The binder covered a largely helical face of a ribonuclease HI family protein from Candidatus Troglogloeales, together with the strand and loops beside it. This surface mixed hydrophobic side chains with charged and polar ones. The binder was a 117-residue nanobody, numbered here sequentially along its chain rather than by an antibody scheme. All structures and outcomes below were model predictions, and none was tested by experiment.

Target sequence: MAKLSIYTDGASRNNPGEASIGVVIKNERAETIETLSEYLGIATNNVAEYTALIRALEEARKHRPQEIDFYLDSQLVVRQMTGEYKVKHPGIIPLVQKAQQLRRQWPEGAVRFHYIPRRENSEADALANEAIDKNTKRV

Starting nanobody: QVQLQESGGGLVQPGGSLRLSCAASGSIGSIAFIGWYRQAPGKQRELVAAIINRVRQFYADSVKGRFTISRDNAKNTVYLQMNSLKPEDTAVYYCTALLYESDDLYWGQGTQVTVSS

A model of the two together, with the target as the first chain:
């Protein structure tokens, strides 16, 4: 059955600062089937990154995939979600727990997380920047 | 500089109900998470229930179907309705919050819930 490839980006200008999420959901043919571009207000990088992941997991459900490959340009988030890093920052723990609760709607091993360089995450980055630009600029 | 004030704890018989309240005040900005942790004697604290990113609900598996979290945005208050209480729900319950602009949790002083015959 269907596999999704999902690219996420949580952006924050100044950390904390004007923040947003960008999400691109692609099918097995690398066709984009859904995007998210959402403004968060003032947020930290960590809150933005995990919010993007939570939103992406929620949207992935409606496509009923059997497998998901996530691509993120945050090594920290990737390693925390794979269990390589313990989450020690108290404020982030609830967001991680929510993401893991959503992930567990799929069997173990069906949802995978991969680090990619920022250059390889350009579509999600563009969506995140678009959300901030629409909300904060009056040119 | 968020202040969280809990109320509603107490002693209740098994099978009974309690409603916890948490009023948030101060520089409450935009709340990314608000909810309840609990800590039983000799155990680590655990996240029980929360409202995340304004609308998403979280429930620990041990309380699903028995506990309900709700929020009154006008009063900046979160409620935890606890039904069908069991002795293993005995703990200090802490209201906690995370603001979008901070990676630090804010904590209330805690309220004791005791479920005992």
């Amino acid at each position: 059955m269907a596999k999704l490839s999902i690219y996420t980006d949580g952006a924050s200008r100044n950390n904390p600062g004007e923040a947003s999420i960008g999400v691109v959901i692609k099918n097995e043919r690398a066709e984009t089937i859904e995007t998210l571009s959402e403004y968060l207000g003032i947020a930290t990088n960590n809150v933005a990154e995990y919010t993007a992941l939570i939103r992406a997991l929620e949207e992935a459900r409606k496509h009923r995939p059997q497998e998901i490959d996530f691509y993120l340009d945050s090594q920290l988030v990737v390693r925390q979600m794979t269990g390589e890093y313990k989450v020690k920052h108290p404020g982030i723990i609830p967001l991680v727990q929510k993401a893991q609760q959503l992930r567990r709607q799929w069997p173990e091993g069906a949802v995978r997380f991969h680090y990619i360089p920022r250059r390889e995450n350009s579509e999600a980055d563009a969506l995140a920047n678009e959300a901030i630009d629409k909300n904060t600029k009056r040119v | 500089q968020v202040q969280l004030q809990e109320s509603g704890g107490g002693l209740v018989q098994p099978g009974g109900s309690l409603r916890l309240s948490c009023a948030a005040s101060g520089s409450i900005g935009s709340i990314a998470f608000i909810g309840w942790y609990r800590q039983a004697p000799g155990k680590q604290r655990e996240l029980v229930a929360a409202i995340i990113n304004r609308v998403r609900q979280f429930y620990a598996d041990s309380v699903k179907g028995r506990f309900t979290i709700s929020r009154d945005n006008a009063k900046n208050t979160v409620y935890l309705q606890m039904n069908s209480l069991k002795p293993e729900d005995t703990a200090v319950y802490y209201c906690t919050a995370l603001l979008y602009e901070s990676d630090d949790l804010y904590w209330g002083q805690g309220t004791q819930v005791t479920v005992s015959s």

In the starting model, CDR2 lay against the target helices bearing Thr51 to Glu58 and Pro94 to Gln101, while CDR3 reached the target's Ile42 to Val47 segment and its His89 to Gly91 loop. Each mutant was made from the running best, initially this design, and compared with it.

With L105Y, the binder was predicted to rank far below the running best. Leu105 in CDR3 had rested on target Pro90 and Gly91, whereas the mutant could not be placed reliably on the target. A larger side chain with a polar tip may have suited this small loop patch poorly.

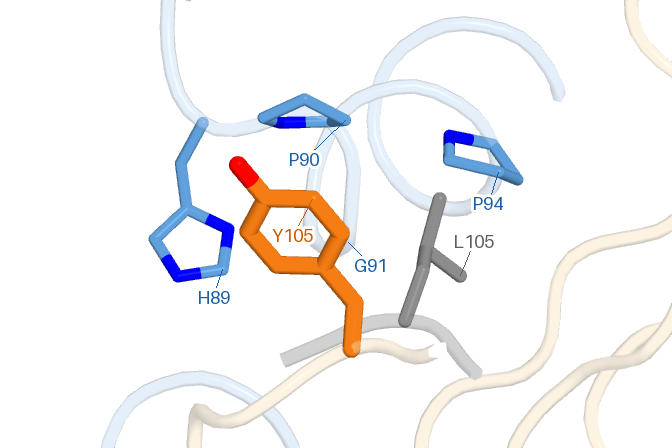
L105Y beside target His89, Pro90, Gly91 and Pro94, with the old side chain gray, the new one orange and target residues blue. Only one of the repeated predictions is pictured each time, with dashes for its possible hydrogen bonds; the text goes by what most predictions agree on, which may be fewer bonds.

Predicted affinity after F33A, I52D and Y100W stood far below that of the running best. Phe33 in CDR1 had contacted target Pro94, Ile52 in CDR2 target Lys98, and Tyr100 in CDR3 target Ala43 and Val47. No dependable complex emerged, and the loss could not be apportioned among the three mutations.

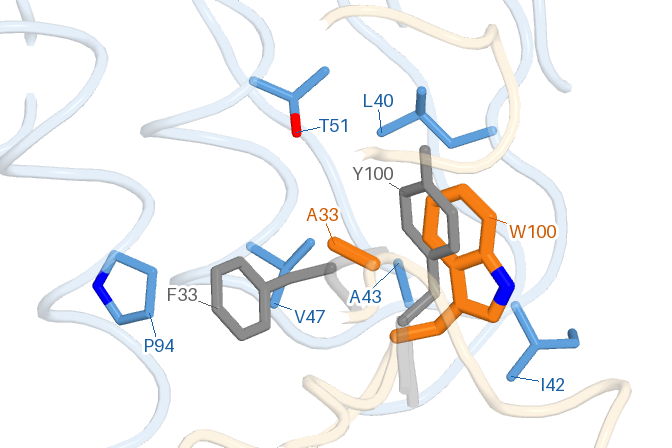
Y100W and F33A, overlaid on the earlier pose, with target Ala43, Val47 and Pro94.

Y100F gave a much worse predicted binder, with no well-defined binding mode. Binder Tyr100 had lain against target Ala43 and Val47 and formed a main-chain hydrogen bond with Thr44. Phenylalanine lacks only the hydroxyl, which had no identified partner, so the contacts did not explain the result.

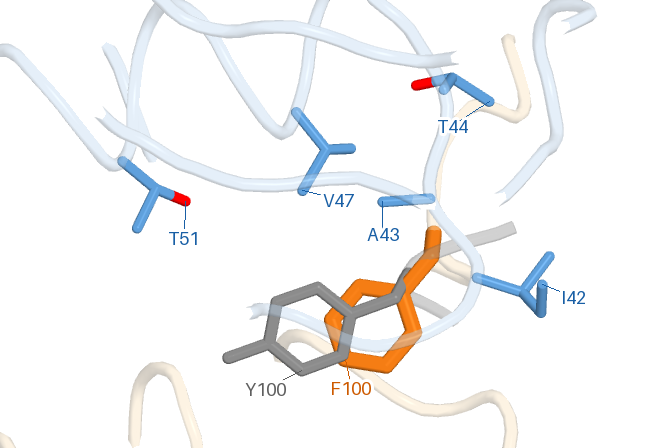
Y100F, overlaid on the earlier pose, with target Ala43, Thr44 and Val47.

The computed outcome of D103E for target engagement was essentially no change. Asp103 in CDR3 had hydrogen-bonded to target Thr44, Asn46 and the Gly91 backbone, and touched His89. The longer glutamate kept only the Thr44 hydrogen bond but reached target Val47 and Ile92, while framework Leu47 lost contact with target Gln97. These gains and losses apparently balanced, and the mutant was not retained.

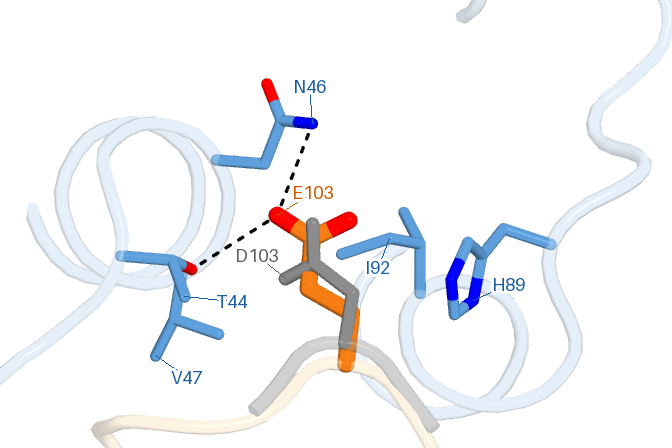
D103E with target Thr44, Asn46, Val47, His89 and Ile92.

With L98I, L99Q and Y100F, the binder likely ranked far below the running best. In CDR3, Leu98 had packed against target Gly91 and Leu95, and Leu99 had only grazed target Val47. The mutant's position on the target was uncertain, but since Y100F alone had done as badly, this said little about the other two mutations.

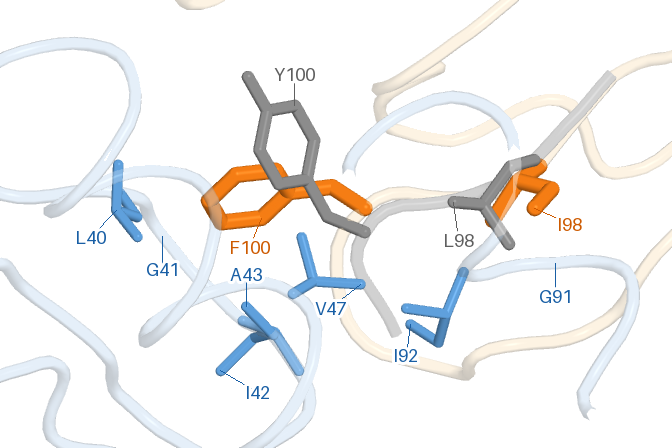
Y100F and L98I, overlaid on the earlier pose, with target Ala43, Val47 and Gly91.

Modelled affinity after L98I alone fell far short of the running best, and no reliable complex was obtained. Isoleucine matches leucine in size but branches closer to the backbone. The fit of binder Leu98 against target Gly91 and Leu95 therefore seemed to depend on shape as well as hydrophobicity.

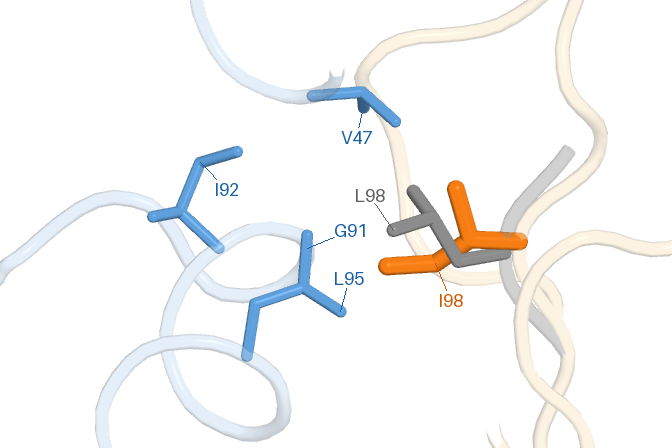
L98I, overlaid on the earlier pose, with target Val47, Gly91, Ile92 and Leu95.

Y100W by itself yielded a much poorer predicted binder, whose placement remained unresolved. The indole may have been awkward to fit where the tyrosine met target Ala43 and Val47, although bulk could not account for the similar loss with phenylalanine.

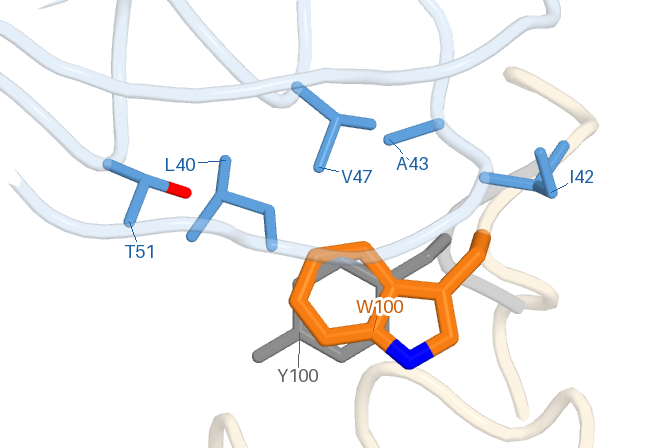
Y100W with target Leu40, Ile42, Ala43, Val47 and Thr51.

The predicted outcome of L99Y was a large loss of engagement. Binder Leu99 had made only marginal contact with target Val47, yet the mutant had no convincing bound arrangement. The contacts offered no explanation, though an effect on CDR3 conformation was possible.

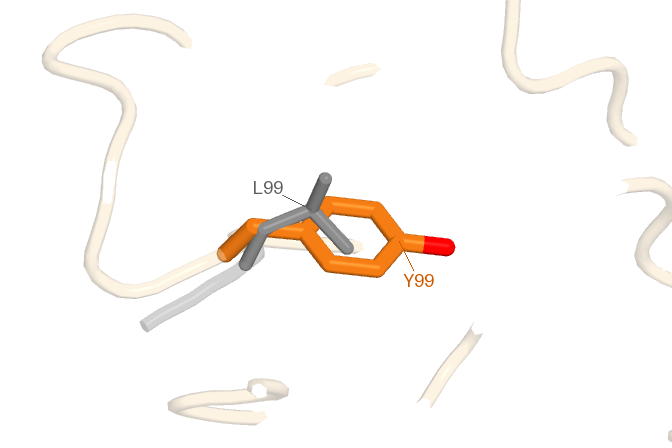
L99Y, overlaid on the earlier pose, with no target residue near enough to be drawn.

With F33W, L98S and L105Y, the binder was expected to rank far beneath the running best. These mutations altered the side chains facing target Pro94, Gly91 with Leu95, and Pro90 with Gly91, respectively, and no trustworthy complex resulted. L105Y had caused such a loss alone, so the effects of F33W and L98S remained unknown.

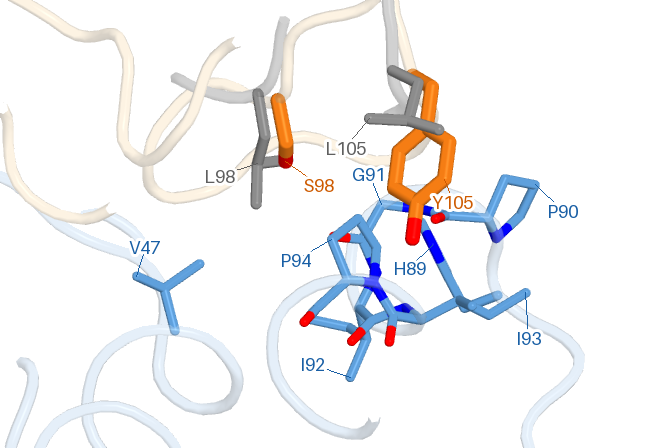
L105Y and L98S, overlaid on the earlier pose, with target Pro90, Gly91 and Pro94.

Predicted affinity after N53Q, R56K and L105F stood about level with that of the running best, which was kept. In CDR2, Gln53 lost the hydrogen bond from Asn53 to target Thr51, and Lys56 replaced the salt bridge from Arg56 to target Glu58 with packing and a backbone hydrogen bond. Binder Ile52, Arg54 and Val55 gained contacts with target Leu95, Leu40 and Ile54, respectively, while binder Leu98 and Asp103 lost some of theirs. Phe105 still covered target Pro90 and Gly91, suggesting that tyrosine's hydroxyl, more than its ring, had been the difficulty there.

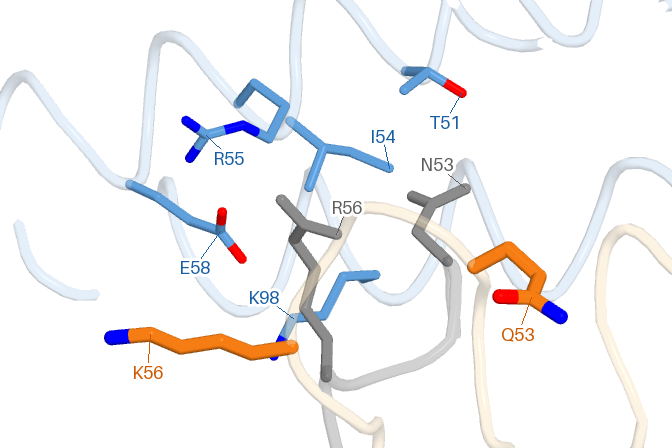
R56K and N53Q with target Thr51, Ile54, Arg55, Glu58 and Lys98.

R56Y produced no appreciable change in predicted binding and was not kept. Binder Arg56 had paired with target Glu58 but also lay near the like-charged target Arg55. Tyrosine preserved packing on target Ile54, Arg55 and Glu58, added Lys98 and hydrogen-bonded to Arg55. These contacts and the relief of repulsion plausibly offset the lost salt bridge.

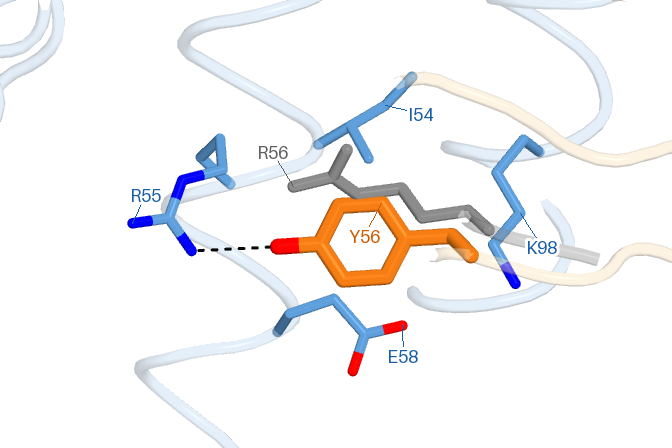
R56Y with target Ile54, Arg55, Glu58 and Lys98.

The computed outcome of E101S was an improvement, and this mutant became the running best. Glu101 in CDR3 had lain against target Pro16 and Ile42, whereas serine touched only Ile42. The gain may have come from removing a carboxylate that sat beside nonpolar residues without a charged partner.

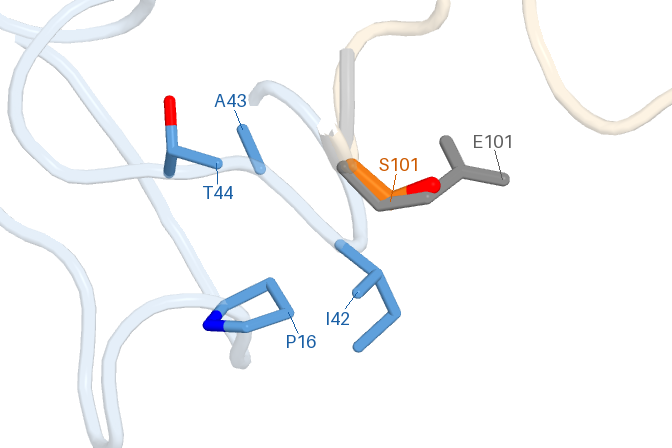
E101S with target Pro16, Ile42, Ala43 and Thr44.

With Y100R, the binder likely ranked far below the new running best. Arginine preserved the tyrosine's contacts with target Ala43, Val47 and Thr44, and added a hydrogen bond to the backbone of target Leu40. The contacts alone thus did not explain the loss, but placing a charge on this hydrophobic patch may have been costly.

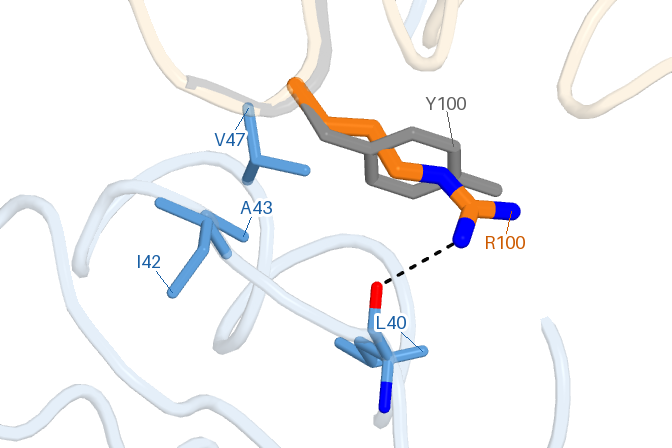
Y100R with target Leu40, Ile42, Ala43 and Val47.

Modelled affinity after Q57T roughly matched that of the running best, which remained in place. Both residues at this CDR2 position made a backbone hydrogen bond with target Lys98, an interaction that presumably depended little on the binder's side chain.

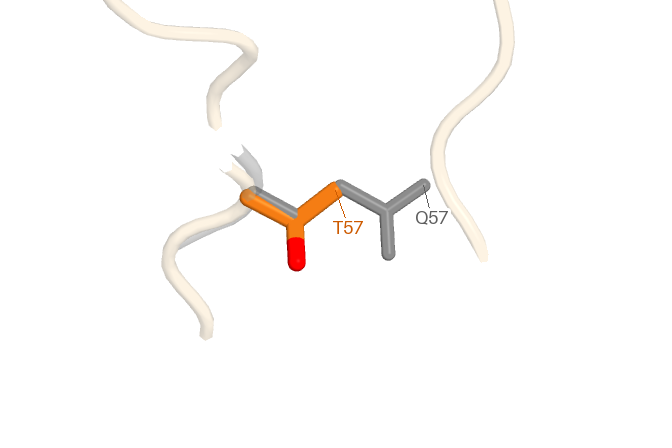
Q57T, with no target residue near enough to be drawn.

D103E, D104T and L105D together made a far worse predicted binder, which could not be positioned with confidence. Binder Asp104 had lacked a persistent target contact, and D103E had been neutral earlier. A charge in place of Leu105, against target Pro90 and Gly91, was a plausible cause, but it was not isolated.

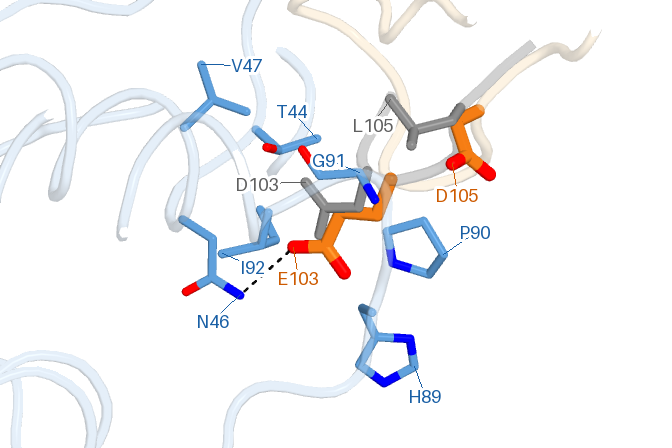
D103E and L105D with target Thr44, Asn46, Pro90 and Gly91.

The predicted outcome of I52T was a large loss. Binder Ile52 had packed against target Lys98, and the mutant gave no reliable complex. The smaller, more polar threonine may have covered the aliphatic part of that lysine less well.

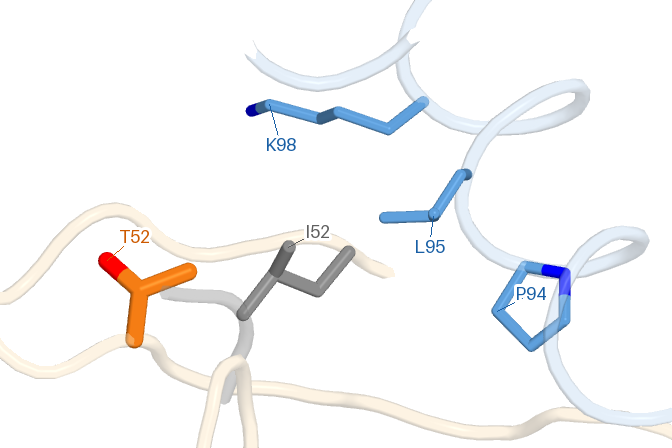
I52T with target Pro94, Leu95 and Lys98.

With N53L, Y100F and D103E, the binder was predicted to rank above the running best, which it replaced, with E101S carried along. Leu53 exchanged the hydrogen bond to target Thr51 for packing against target Thr51, Ile54 and Leu95. Phe100 kept the tyrosine's contacts, while Glu103 touched target Thr44 and hydrogen-bonded to Asn46 but lost His89 and Gly91. The added hydrophobic contact could have helped, although no mutation could be credited individually. Y100F, so damaging in the starting design, evidently depended on its sequence context.

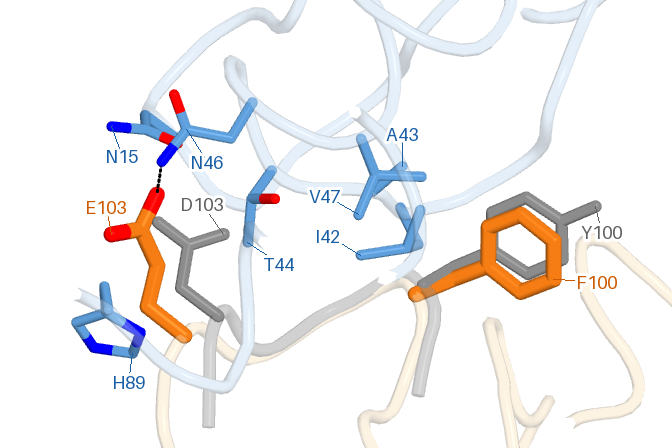
D103E and Y100F with target Ala43, Thr44, Asn46 and Val47.

Predicted affinity after L53Y stood above that of the running best, and the mutation was retained. Tyrosine gave up target Ile54 and Leu95, kept Thr51, and reached Leu40 and Arg55 while hydrogen-bonding to Glu38. Binder Arg54 gained a salt bridge with target Glu38 and a backbone hydrogen bond with target Arg55, whose charge it now approached in place of binder Arg56. A ring with a polar tip appeared to suit this hydrophobic patch bordered by an acid.

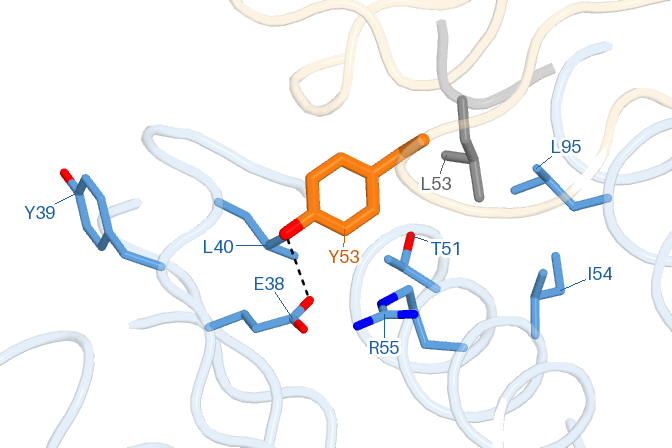
L53Y with target Glu38, Leu40, Thr51, Arg55 and Leu95.

This mutant was the best overall, carrying N53Y, Y100F, E101S and D103E relative to the start. It was predicted to bind far better than the starting nanobody, with a confidently modelled interface.

Final nanobody: QVQLQESGGGLVQPGGSLRLSCAASGSIGSIAFIGWYRQAPGKQRELVAAIIYRVRQFYADSVKGRFTISRDNAKNTVYLQMNSLKPEDTAVYYCTALLFSSEDLYWGQGTQVTVSS

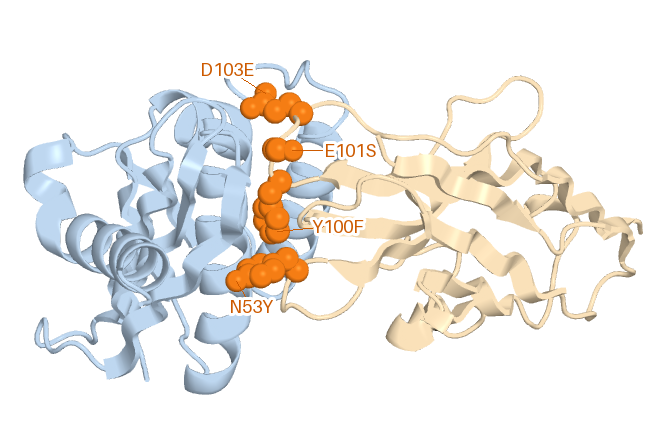
The final complex, with the target pale blue, the binder pale orange and side chains differing from the start as orange spheres.

Overall, the predictions favored tyrosine at binder position 53, spanning target Thr51, Leu40 and Glu38, and a small, uncharged serine at 101 beside target Ile42. Binder Ile52 against target Lys98 and Leu98 against target Gly91 and Leu95 were best preserved, as was Leu99 despite its scant contact. Position 100 favored tyrosine or, in the later background, phenylalanine over target Ala43 and Val47, while 105 favored a nonpolar residue on target Pro90 and Gly91. Either acid served at 103 near target Thr44 and Asn46, and positions 56 and 57 tolerated the substitutions tried. Binder Phe33, Leu47, Phe58 and Tyr59 also lined the target's Pro94 to Gln101 helix, but were never varied singly. The mutations the predictions argued against were threonine at 52, isoleucine at 98, tyrosine at 99 or 105, and tryptophan or arginine at 100.